Mutations in a nanobody modelled against an F420H(2)-dependent reductase

The starting design is a 126-residue nanobody that sits against the F420H(2)-dependent reductase from Amycolatopsis, touching it with all three CDR loops and part of the framework. All structures and outcomes described here come from computation, and none has been measured. Residues are numbered sequentially along each chain, not by an antibody scheme.

Target sequence: MSTREEALLDLVGTRTFATLATLRRDGTPQLSTVVYQWDGGVLHVPTTADRAKARNLRRDPRVVAHVAGENGLAYAVLDGMAELSPVSEAPGDETGREMLARFGSFDPQPVDEDRYFRRMVDEQRLIIRLNPTRVYGLAPGELPVPD

Starting nanobody sequence: QVQLVESGGGLVQAGGSLRLSCAVSGRTDNAYALGWFRQAPGKEREFVATIMVIEGSTLYADSVKGRFTISRDTAKNMVFLQMNSLKIEDTALYYCAVIEVYNNPPLGLLTRTDYWGQGTQVTVSS

Folding the sequences together gives this model.
């Protein structure tokens, strides 16, 4: 992994939100802002089964994430293939436990695991895993190369 | 720094209504959720309602579900709590809050930091 790629992945590791691009049936992109966890070289995005991004990725796993730097010029793009966790279907199932482990600290209420797991089922929660195959962008401190 | 200024508290009779407002200013780049918490005398601060910044979904405490509605005006950076069918048990200091989240690069863990306003008092009389 090059020094440039390290800098771009460091940027990903310090931000909280990304623009996620998935493909509609007609091939046009569908964009949305997502919260993510960057862990083990994988972008983890919580979502629900009824969202467009989830439906699109079931059909076509090609996915892109754009992560902007704090000041707007630097950015990192992750091209990759998505893997989807199973939808949470029973309280305490594997997806619900992973949701709690990765995102449960954001729950506004003190954690009551039974209540949390039931909510994951009720919301039809799943996790999108973007596995990067390519990283590119403009690292912090770089200037764009003119054409 | 994020700043939160609550308003709209006061004295109201049981069964009445009140609308709280919160002006949000300053830096909110990592804001995950906006919400309301409350603290009655001698009790711990408890969750009332939140609205997710990106998706707009809402979550309510069981004790207020069906009676309270959280909303926001993104153009004005305002958060509101409409409180209907107020009960004596709703008497508390109500805080506006921002829940921020960010990735922690060394560990790949997500970290939560909460910011609070000064609060606005709601008193429900019989």
């Amino acid at each position: 992994m090059s020094t440039r790629e390290e800098a771009l992945l460091d940027l990903v590791g310090t931000r909280t939100f990304a623009t996620l691009a998935t493909l509609r049936r007609d091939g046009t992109p569908q964009l949305s802002t997502v919260v993510y966890q960057w862990d083990g070289g994988v972008l983890h995005v919580p979502t629900t089964a009824d969202r467009a991004k989830a439906r699109n990725l079931r059909r076509d796993p090609r996915v892109v994430a754009h992560v902007a730097g704090e000041n707007g010029l630097a950015y990192a793009v992750l091209d990759g293939m998505a893997e989807l966790s199973p939808v949470s279907e029973a309280p305490g199932d594997e997806t619900g436990r992973e949701m709690l482990a990765r995102f449960g600290s954001f729950d506004p209420q003190p954690v009551d695991e039974d209540r949390y797991f039931r909510r994951m089922v009720d919301e039809q929660r799943l996790i999108i895993r973007l596995n990067p195959t390519r990283v590119y962008g403009l690292a912090p401190g770089e200037l764009p190369v003119p054409d | 720094q994020v700043q939160l200024v609550e308003s709209g508290g006061g004295l109201v009779q049981a069964g009445g209504s009140l609308r709280l407002s919160c002006a949000v200013s300053g830096r909110t780049d990592n804001a995950y959720a906006l919400g309301w918490f409350r603290q009655a005398p001698g009790k711990e601060r408890e969750f009332v309602a939140t609205i997710m910044v990106i998706e707009g979904s809402t979550l309510y405490a069981d004790s207020v579900k069906g009676r309270f509605t959280i909303s926001r005006d993104t153009a004005k950076n305002m958060v509101f709590l409409q409180m209907n069918s107020l009960k004596i048990e709703d008497t508390a200091l109500y805080y506006c809050a921002v829940i921020e989240v960010y990735n922690n690069p060394p560990l790949g863990l997500l970290t939560r930091t909460d910011y609070w306003g000064q609060g606005t008092q709601v008193t429900v009389s019989s």

In CDR1, binder N30 hydrogen-bonds to target T16, and binder Y32 rests on target V35 and F106. In CDR2, binder I54 lies against target F17 and T33, and binder E55 forms a salt bridge with target R51. CDR3 runs from target T16 past Q37 to the stretch around F103 and F106, while binder F37, F47, T50, L59 and I99 gather around target P108. Each mutant is made from, and compared with, the best design so far, called the incumbent.

The first mutant combines Y to R at position 32 with E to I at position 55, and its predicted binding is much weaker. No reliable pose emerges, so the new contacts are unknown. One mutation puts a charge where an aromatic ring met target V35 and F106, and the other removes the acid that paired with target R51. Either could be responsible.

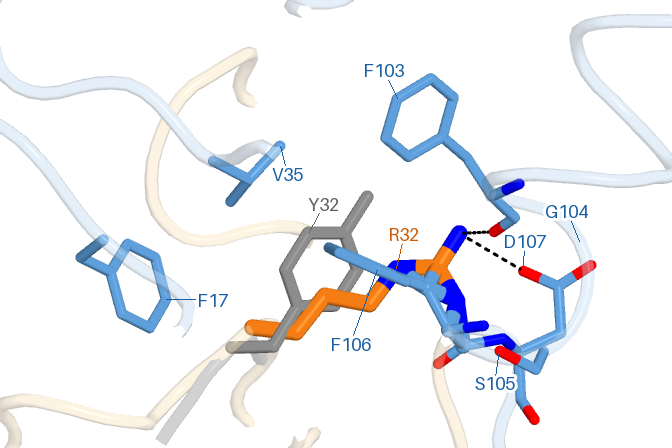
Y to R at position 32 near target F17, V35 and F106, with the old side chain in gray, the new one in orange and target residues in blue. Throughout, dashed lines are the polar contacts of just the one model drawn; the text goes by what most predictions agree on, which may be fewer bonds.

With V to Y at position 101, in CDR3, the nanobody is expected to be a weaker binder. The valine touched target T16 and F106, and its backbone hydrogen-bonded to T16. The tyrosine mutant cannot be placed with confidence; its ring may be too large for the site.

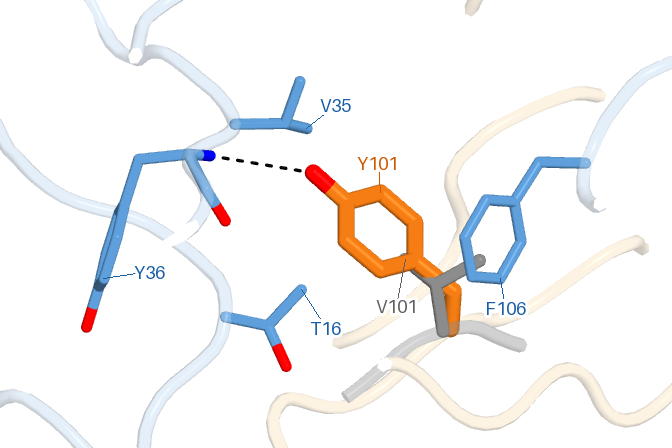
V to Y at position 101, with target T16, V35, Y36 and F106.

Pairing I to P at position 54 with L to I at position 110 is computed to be strongly unfavorable. Binder I54 lay on target F17 and T33, and binder L110 on target Q37, F103 and F106, but the mutant has no dependable pose. Proline constrains the backbone and isoleucine branches closer to it than leucine does, so either might disturb its loop.

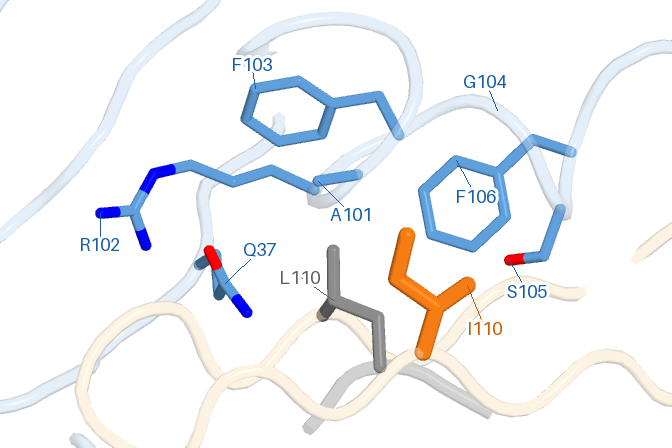
L to I at position 110, laid onto the earlier design's pose, with target Q37, F103 and F106.

The mutation I to M at position 54 is predicted to destabilize the complex. Methionine reaches the same target residues, F17 and T33. Nearby, target T16 loses its hydrogen bond from binder N30 and gains one from the backbone of binder N103. A flexible, unbranched chain plausibly fits this patch less snugly than isoleucine.

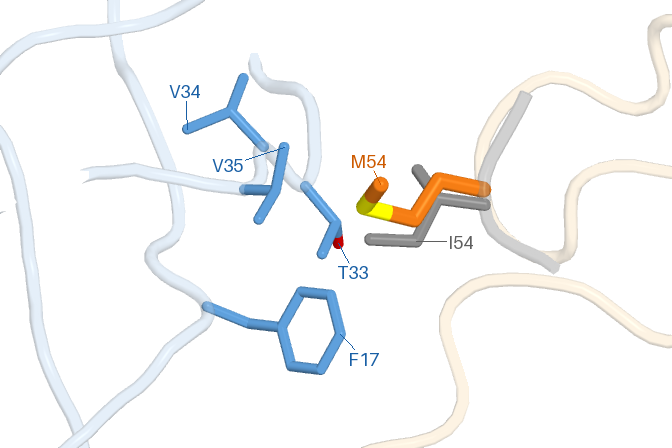
I to M at position 54, with target F17, T33, V34 and V35.

Together, L to V at position 110 and R to Y at position 112 leave predicted binding about the same. The valine gives up target Q37, F103 and F106 and only grazes S105. The tyrosine makes no lasting contact, whereas the arginine touched target F106 and hydrogen-bonded to the backbone of S105 and D107. Other contacts shift too, with binder L109 now meeting target F103 and binder V101 meeting target F17, which may offset the losses. Neither mutation is kept.

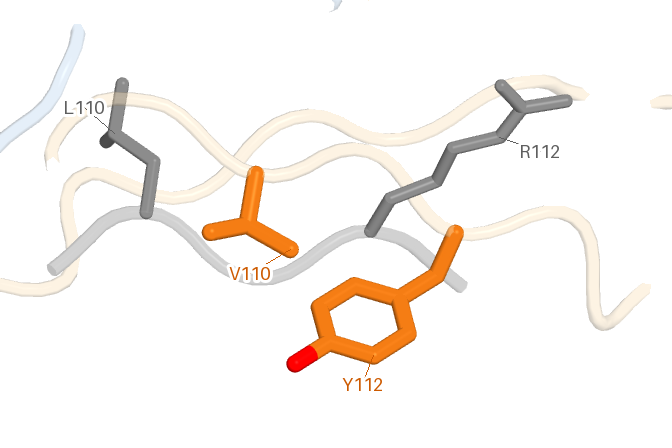
L to V at position 110 and R to Y at position 112, with the old binder laid onto the new pose and no target residue close enough to draw.

Predicted binding is weaker after N to D at position 30. The asparagine's hydrogen bond to target T16 disappears, and the aspartate merely brushes target R15 and F17. Binder P105 also leaves target T14. Aspartate cannot donate a side-chain hydrogen bond and forms no salt bridge with R15, so it may bring a charge to the interface for little return.

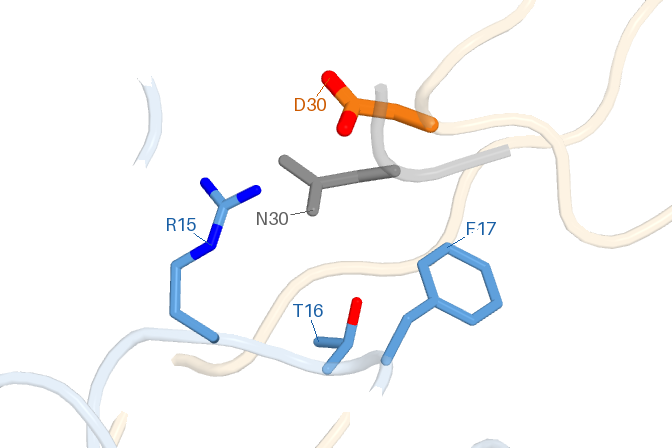
N to D at position 30, with target R15, T16 and F17.

The mutant carrying I to T at position 54 is expected to be a far weaker binder, and its pose is uncertain. Threonine keeps the branching of isoleucine but is smaller and polar, which probably makes it a poor partner for the ring of target F17.

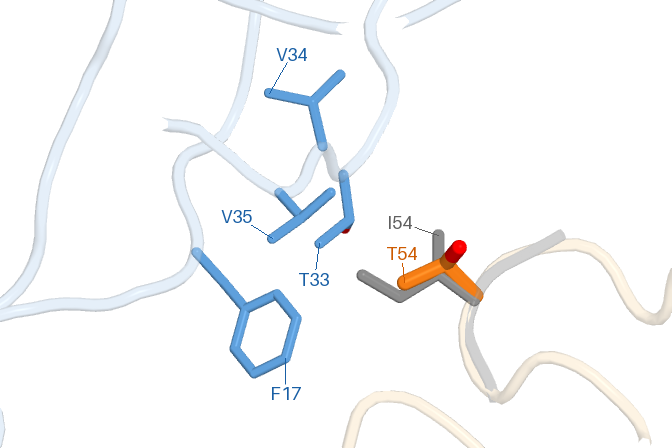
I to T at position 54, laid onto the earlier design's pose, with target F17, T33, V34 and V35.

The combination of Y to F at position 32 and L to G at position 107 is predicted to stabilize the complex. Binder F32, lacking the hydroxyl, stays on target F106 but leaves V35. The leucine at 107 had no stable contact, whereas the glycine's backbone hydrogen-bonds to target Q37. Binder L109 also reaches target Q37, binder V101 gains target F17, and binder N103 bonds to the backbone of target G13. Meanwhile binder N30 releases target T16, and binder T50 and I99 leave target P108. Glycine may let CDR3 settle differently, but the two mutations cannot be credited separately. Both are carried forward in the new incumbent.

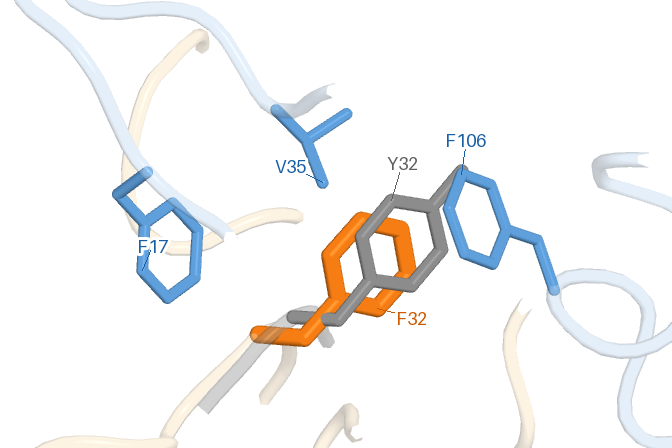
Y to F at position 32, with target F17, V35 and F106.

On this background, V to Y at position 101 is computed to be unfavorable. The valine lay against target F17 and F106. The tyrosine leaves F17, rests on target S105 and F106 and hydrogen-bonds to their backbone, while its own backbone bonds to target T16. However, binder L109 loses target Q37 and binder F37 loses target P108. The new hydrogen bonds apparently do not repay the cost of accommodating the ring.

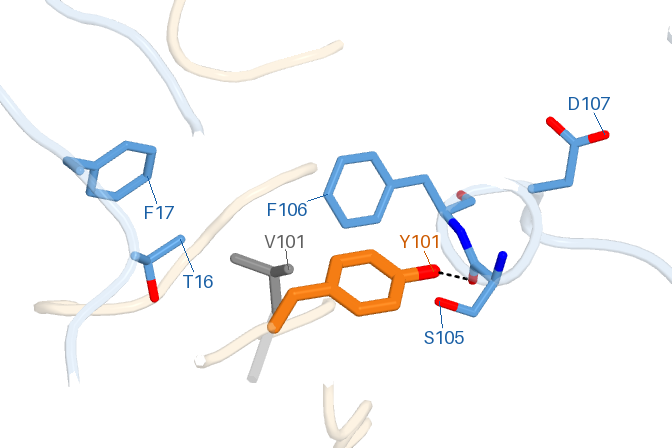
V to Y at position 101, with target T16, F17, S105 and F106.

Changing E to Y at position 55 makes predicted binding much weaker. No trustworthy pose is obtained. A neutral tyrosine cannot reproduce the salt bridge with target R51, and because this mutation stands alone, it suggests that the charge pair matters.

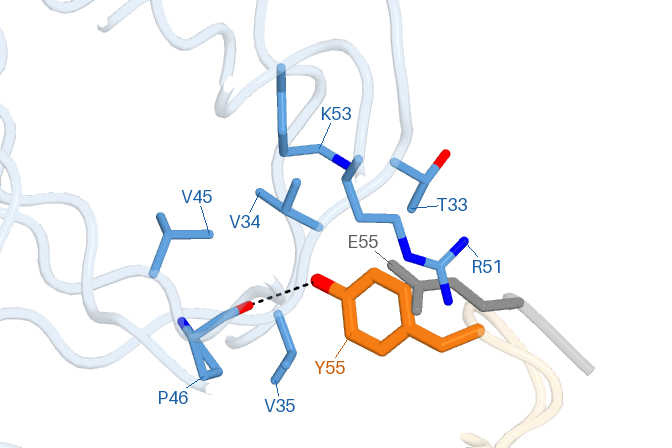
E to Y at position 55, with target T33, V34, V35, R51 and K53.

Introduced into the present incumbent, I to T at position 54 is predicted to destabilize the complex greatly. This time there is a pose, and threonine still touches target F17 and T33. Binder F32 regains target V35, and binder N103 loses its bond to target G13. These modest shifts hardly explain so large an effect, which may instead reflect less nonpolar surface against F17.

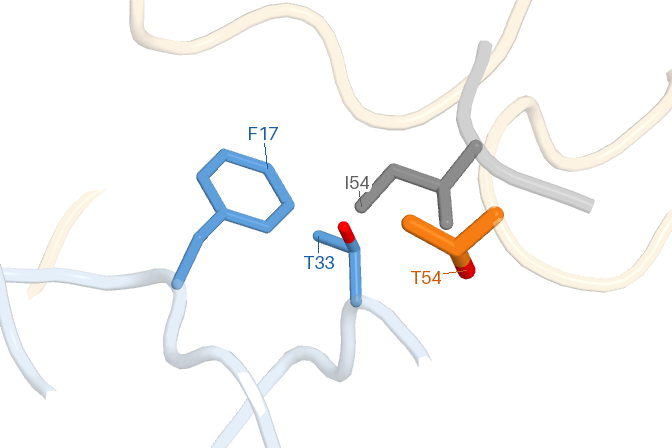
I to T at position 54, with target F17 and T33.

A mutant with E to Q at position 55 and L to M at position 109 is expected to be a much weaker binder. The glutamine touches target R51, bonds to it through its own backbone and hydrogen-bonds to target R125, but the salt bridge is gone. Binder L109 had nestled against target Q37, F103 and F106, with its backbone bonded to target R102 and S105; methionine holds none of these contacts. Binder T111 also loses its bond to the target S105 backbone. With two sites disrupted, the loss cannot be assigned to either.

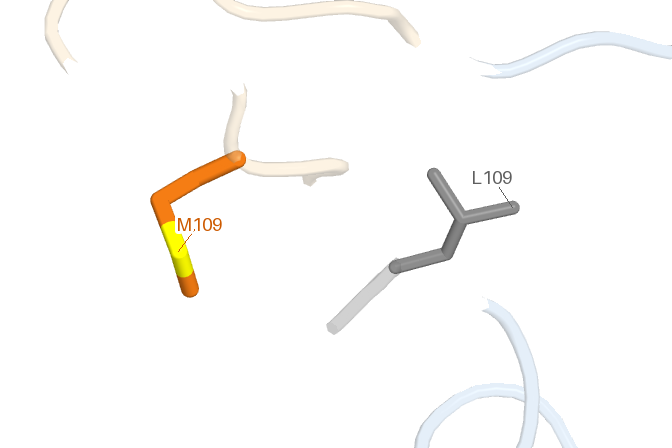
L to M at position 109, with the old binder laid onto the new pose and no target residue close enough to draw.

The mutation E to W at position 55 is computed to be unfavorable. Tryptophan trades the salt bridge with target R51 for contact with target V34 and V35 and a hydrogen bond to the backbone of T33. These may partly compensate, since the predicted loss is smaller than with tyrosine.

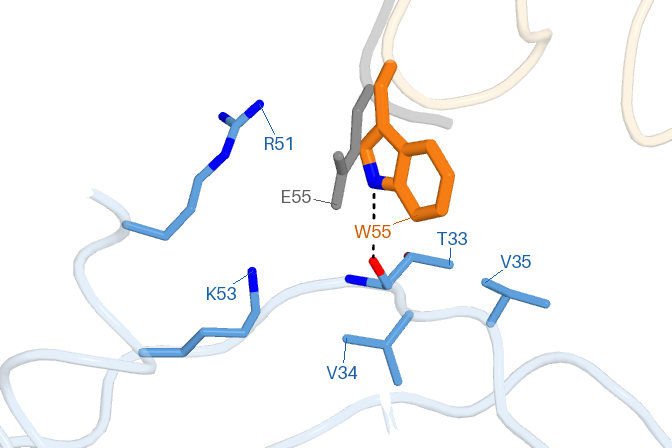
E to W at position 55, with target T33, V34, V35 and R51.

For V to L at position 101, predicted binding is weaker. Leucine keeps target F106 but exchanges F17 for T16 and V35. Binder T111 loses target F106, while binder I54 picks up target V34. As with tyrosine, a larger side chain here leaves F17, suggesting that compact valine fits best among the three.

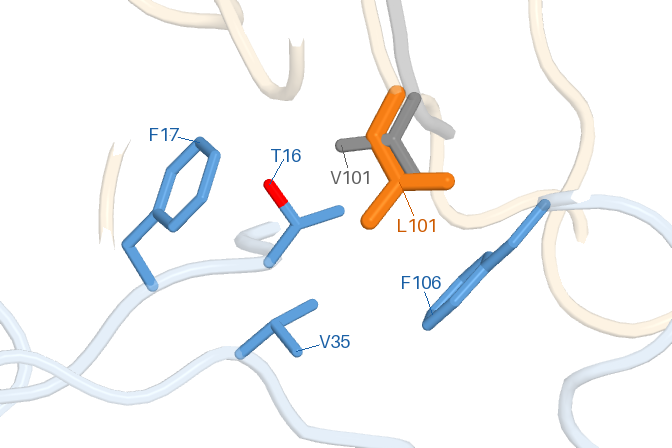
V to L at position 101, with target T16, F17, V35 and F106.

With T to S at position 28, in CDR1, the nanobody is expected to be a stronger binder. Neither residue makes a persistent contact with the target, so the interface offers no explanation; removing a methyl group might alter the loop's preferred shape. The serine is carried forward, and this mutant becomes the incumbent.

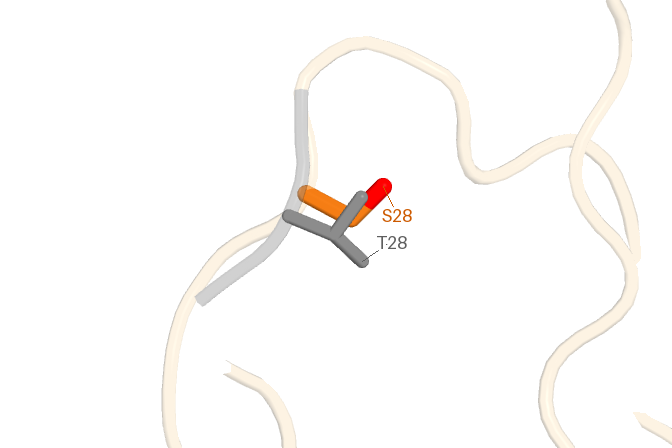
T to S at position 28, with no target residue close enough to draw.

The mutation G to P at position 108 is predicted to destabilize the complex severely. The glycine only skimmed target Q37, A101 and R102, and the proline has no consistent contact. Elsewhere, binder V101 loses target F17 and binder N103 loses target G13, although binder T50 and L59 gain target P108. Proline's rigid backbone may prevent the shape that CDR3 needs here.

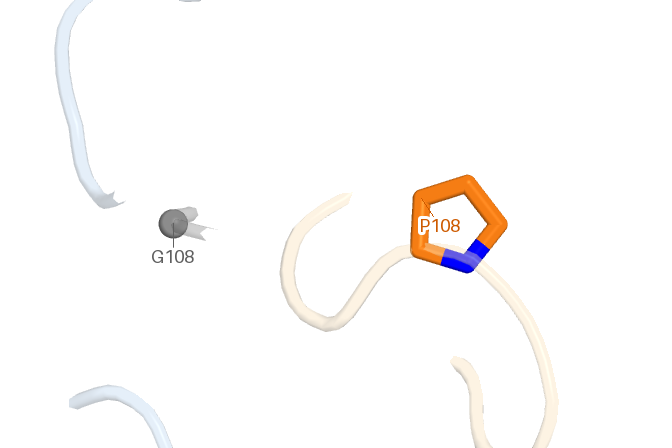
G to P at position 108, with the old binder laid onto the new pose and no target residue close enough to draw.

Placing I to R at position 54 in the incumbent is computed to be highly unfavorable. Arginine still touches target F17 and T33, but the nanobody shifts on the target. Binder F37 leaves target P108, and binder L59 moves from target D107 and R119 to P108. A long, charged side chain probably cannot occupy the isoleucine's place without displacing its surroundings.

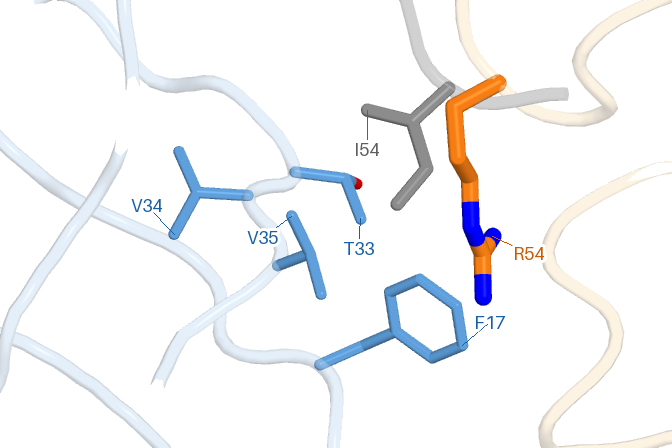
I to R at position 54, with target F17, T33, V34 and V35.

After S to I at position 57, in CDR2, predicted binding is far weaker. Both residues make only glancing contact with target R125. Binder F37 loses target P108 and binder N103 loses target G13, while binder V101 gains target T16. The local contacts do not account for the result, though a bulkier, branched residue might reshape CDR2.

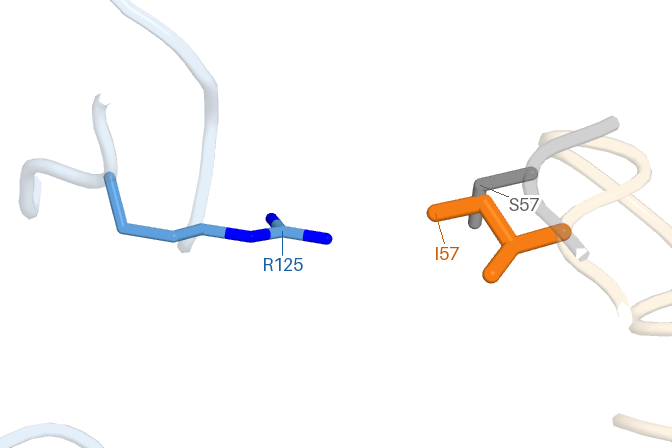
S to I at position 57, with target R125.

The best design overall carries T to S at position 28, Y to F at position 32 and L to G at position 107. Its predicted binding is much stronger than that of the starting design, with moderate confidence in the modelled interface.

Final nanobody sequence: QVQLVESGGGLVQAGGSLRLSCAVSGRSDNAFALGWFRQAPGKEREFVATIMVIEGSTLYADSVKGRFTISRDTAKNMVFLQMNSLKIEDTALYYCAVIEVYNNPPGGLLTRTDYWGQGTQVTVSS

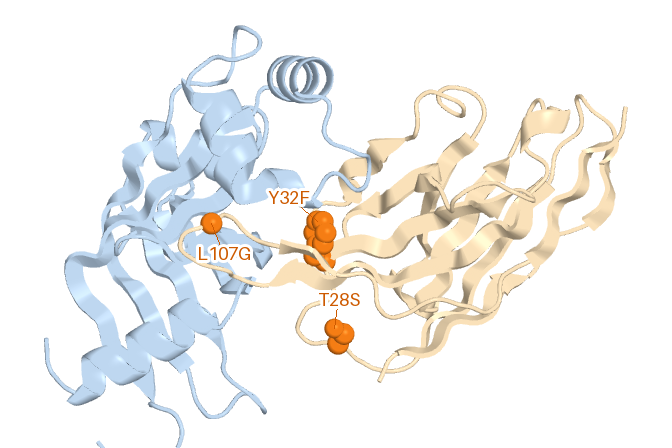
The whole final complex, with the target in pale blue, the binder in pale orange and the side chains that differ from the start as orange spheres.

The predictions favor a binder that covers target F17 and F106 with well-sized nonpolar side chains and offers an acid to target R51. In this nanobody, that means isoleucine at 54 on target F17 and T33, valine at 101 against both phenylalanines, and glutamate at 55. Binder F32 and T111 add to the cover on target F106, and binder L109 lies against target Q37, F103 and F106, although none of these is tested alone. Binder F37 and F47 meet target P108, and binder L59 meets target D107 and R119, but these positions are never varied.

The predictions also favor small residues in the loops: serine at 28 and 57, glycine at 108 and, in company with F32, glycine at 107. They argue against polar, charged or unbranched replacements at 54, larger side chains at 101, loss of the acid at 55, proline at 108 and, on the starting background, aspartate at 30. Extra hydrogen bonds alone are a poor guide, since several mutants form new ones and are still predicted to bind more weakly.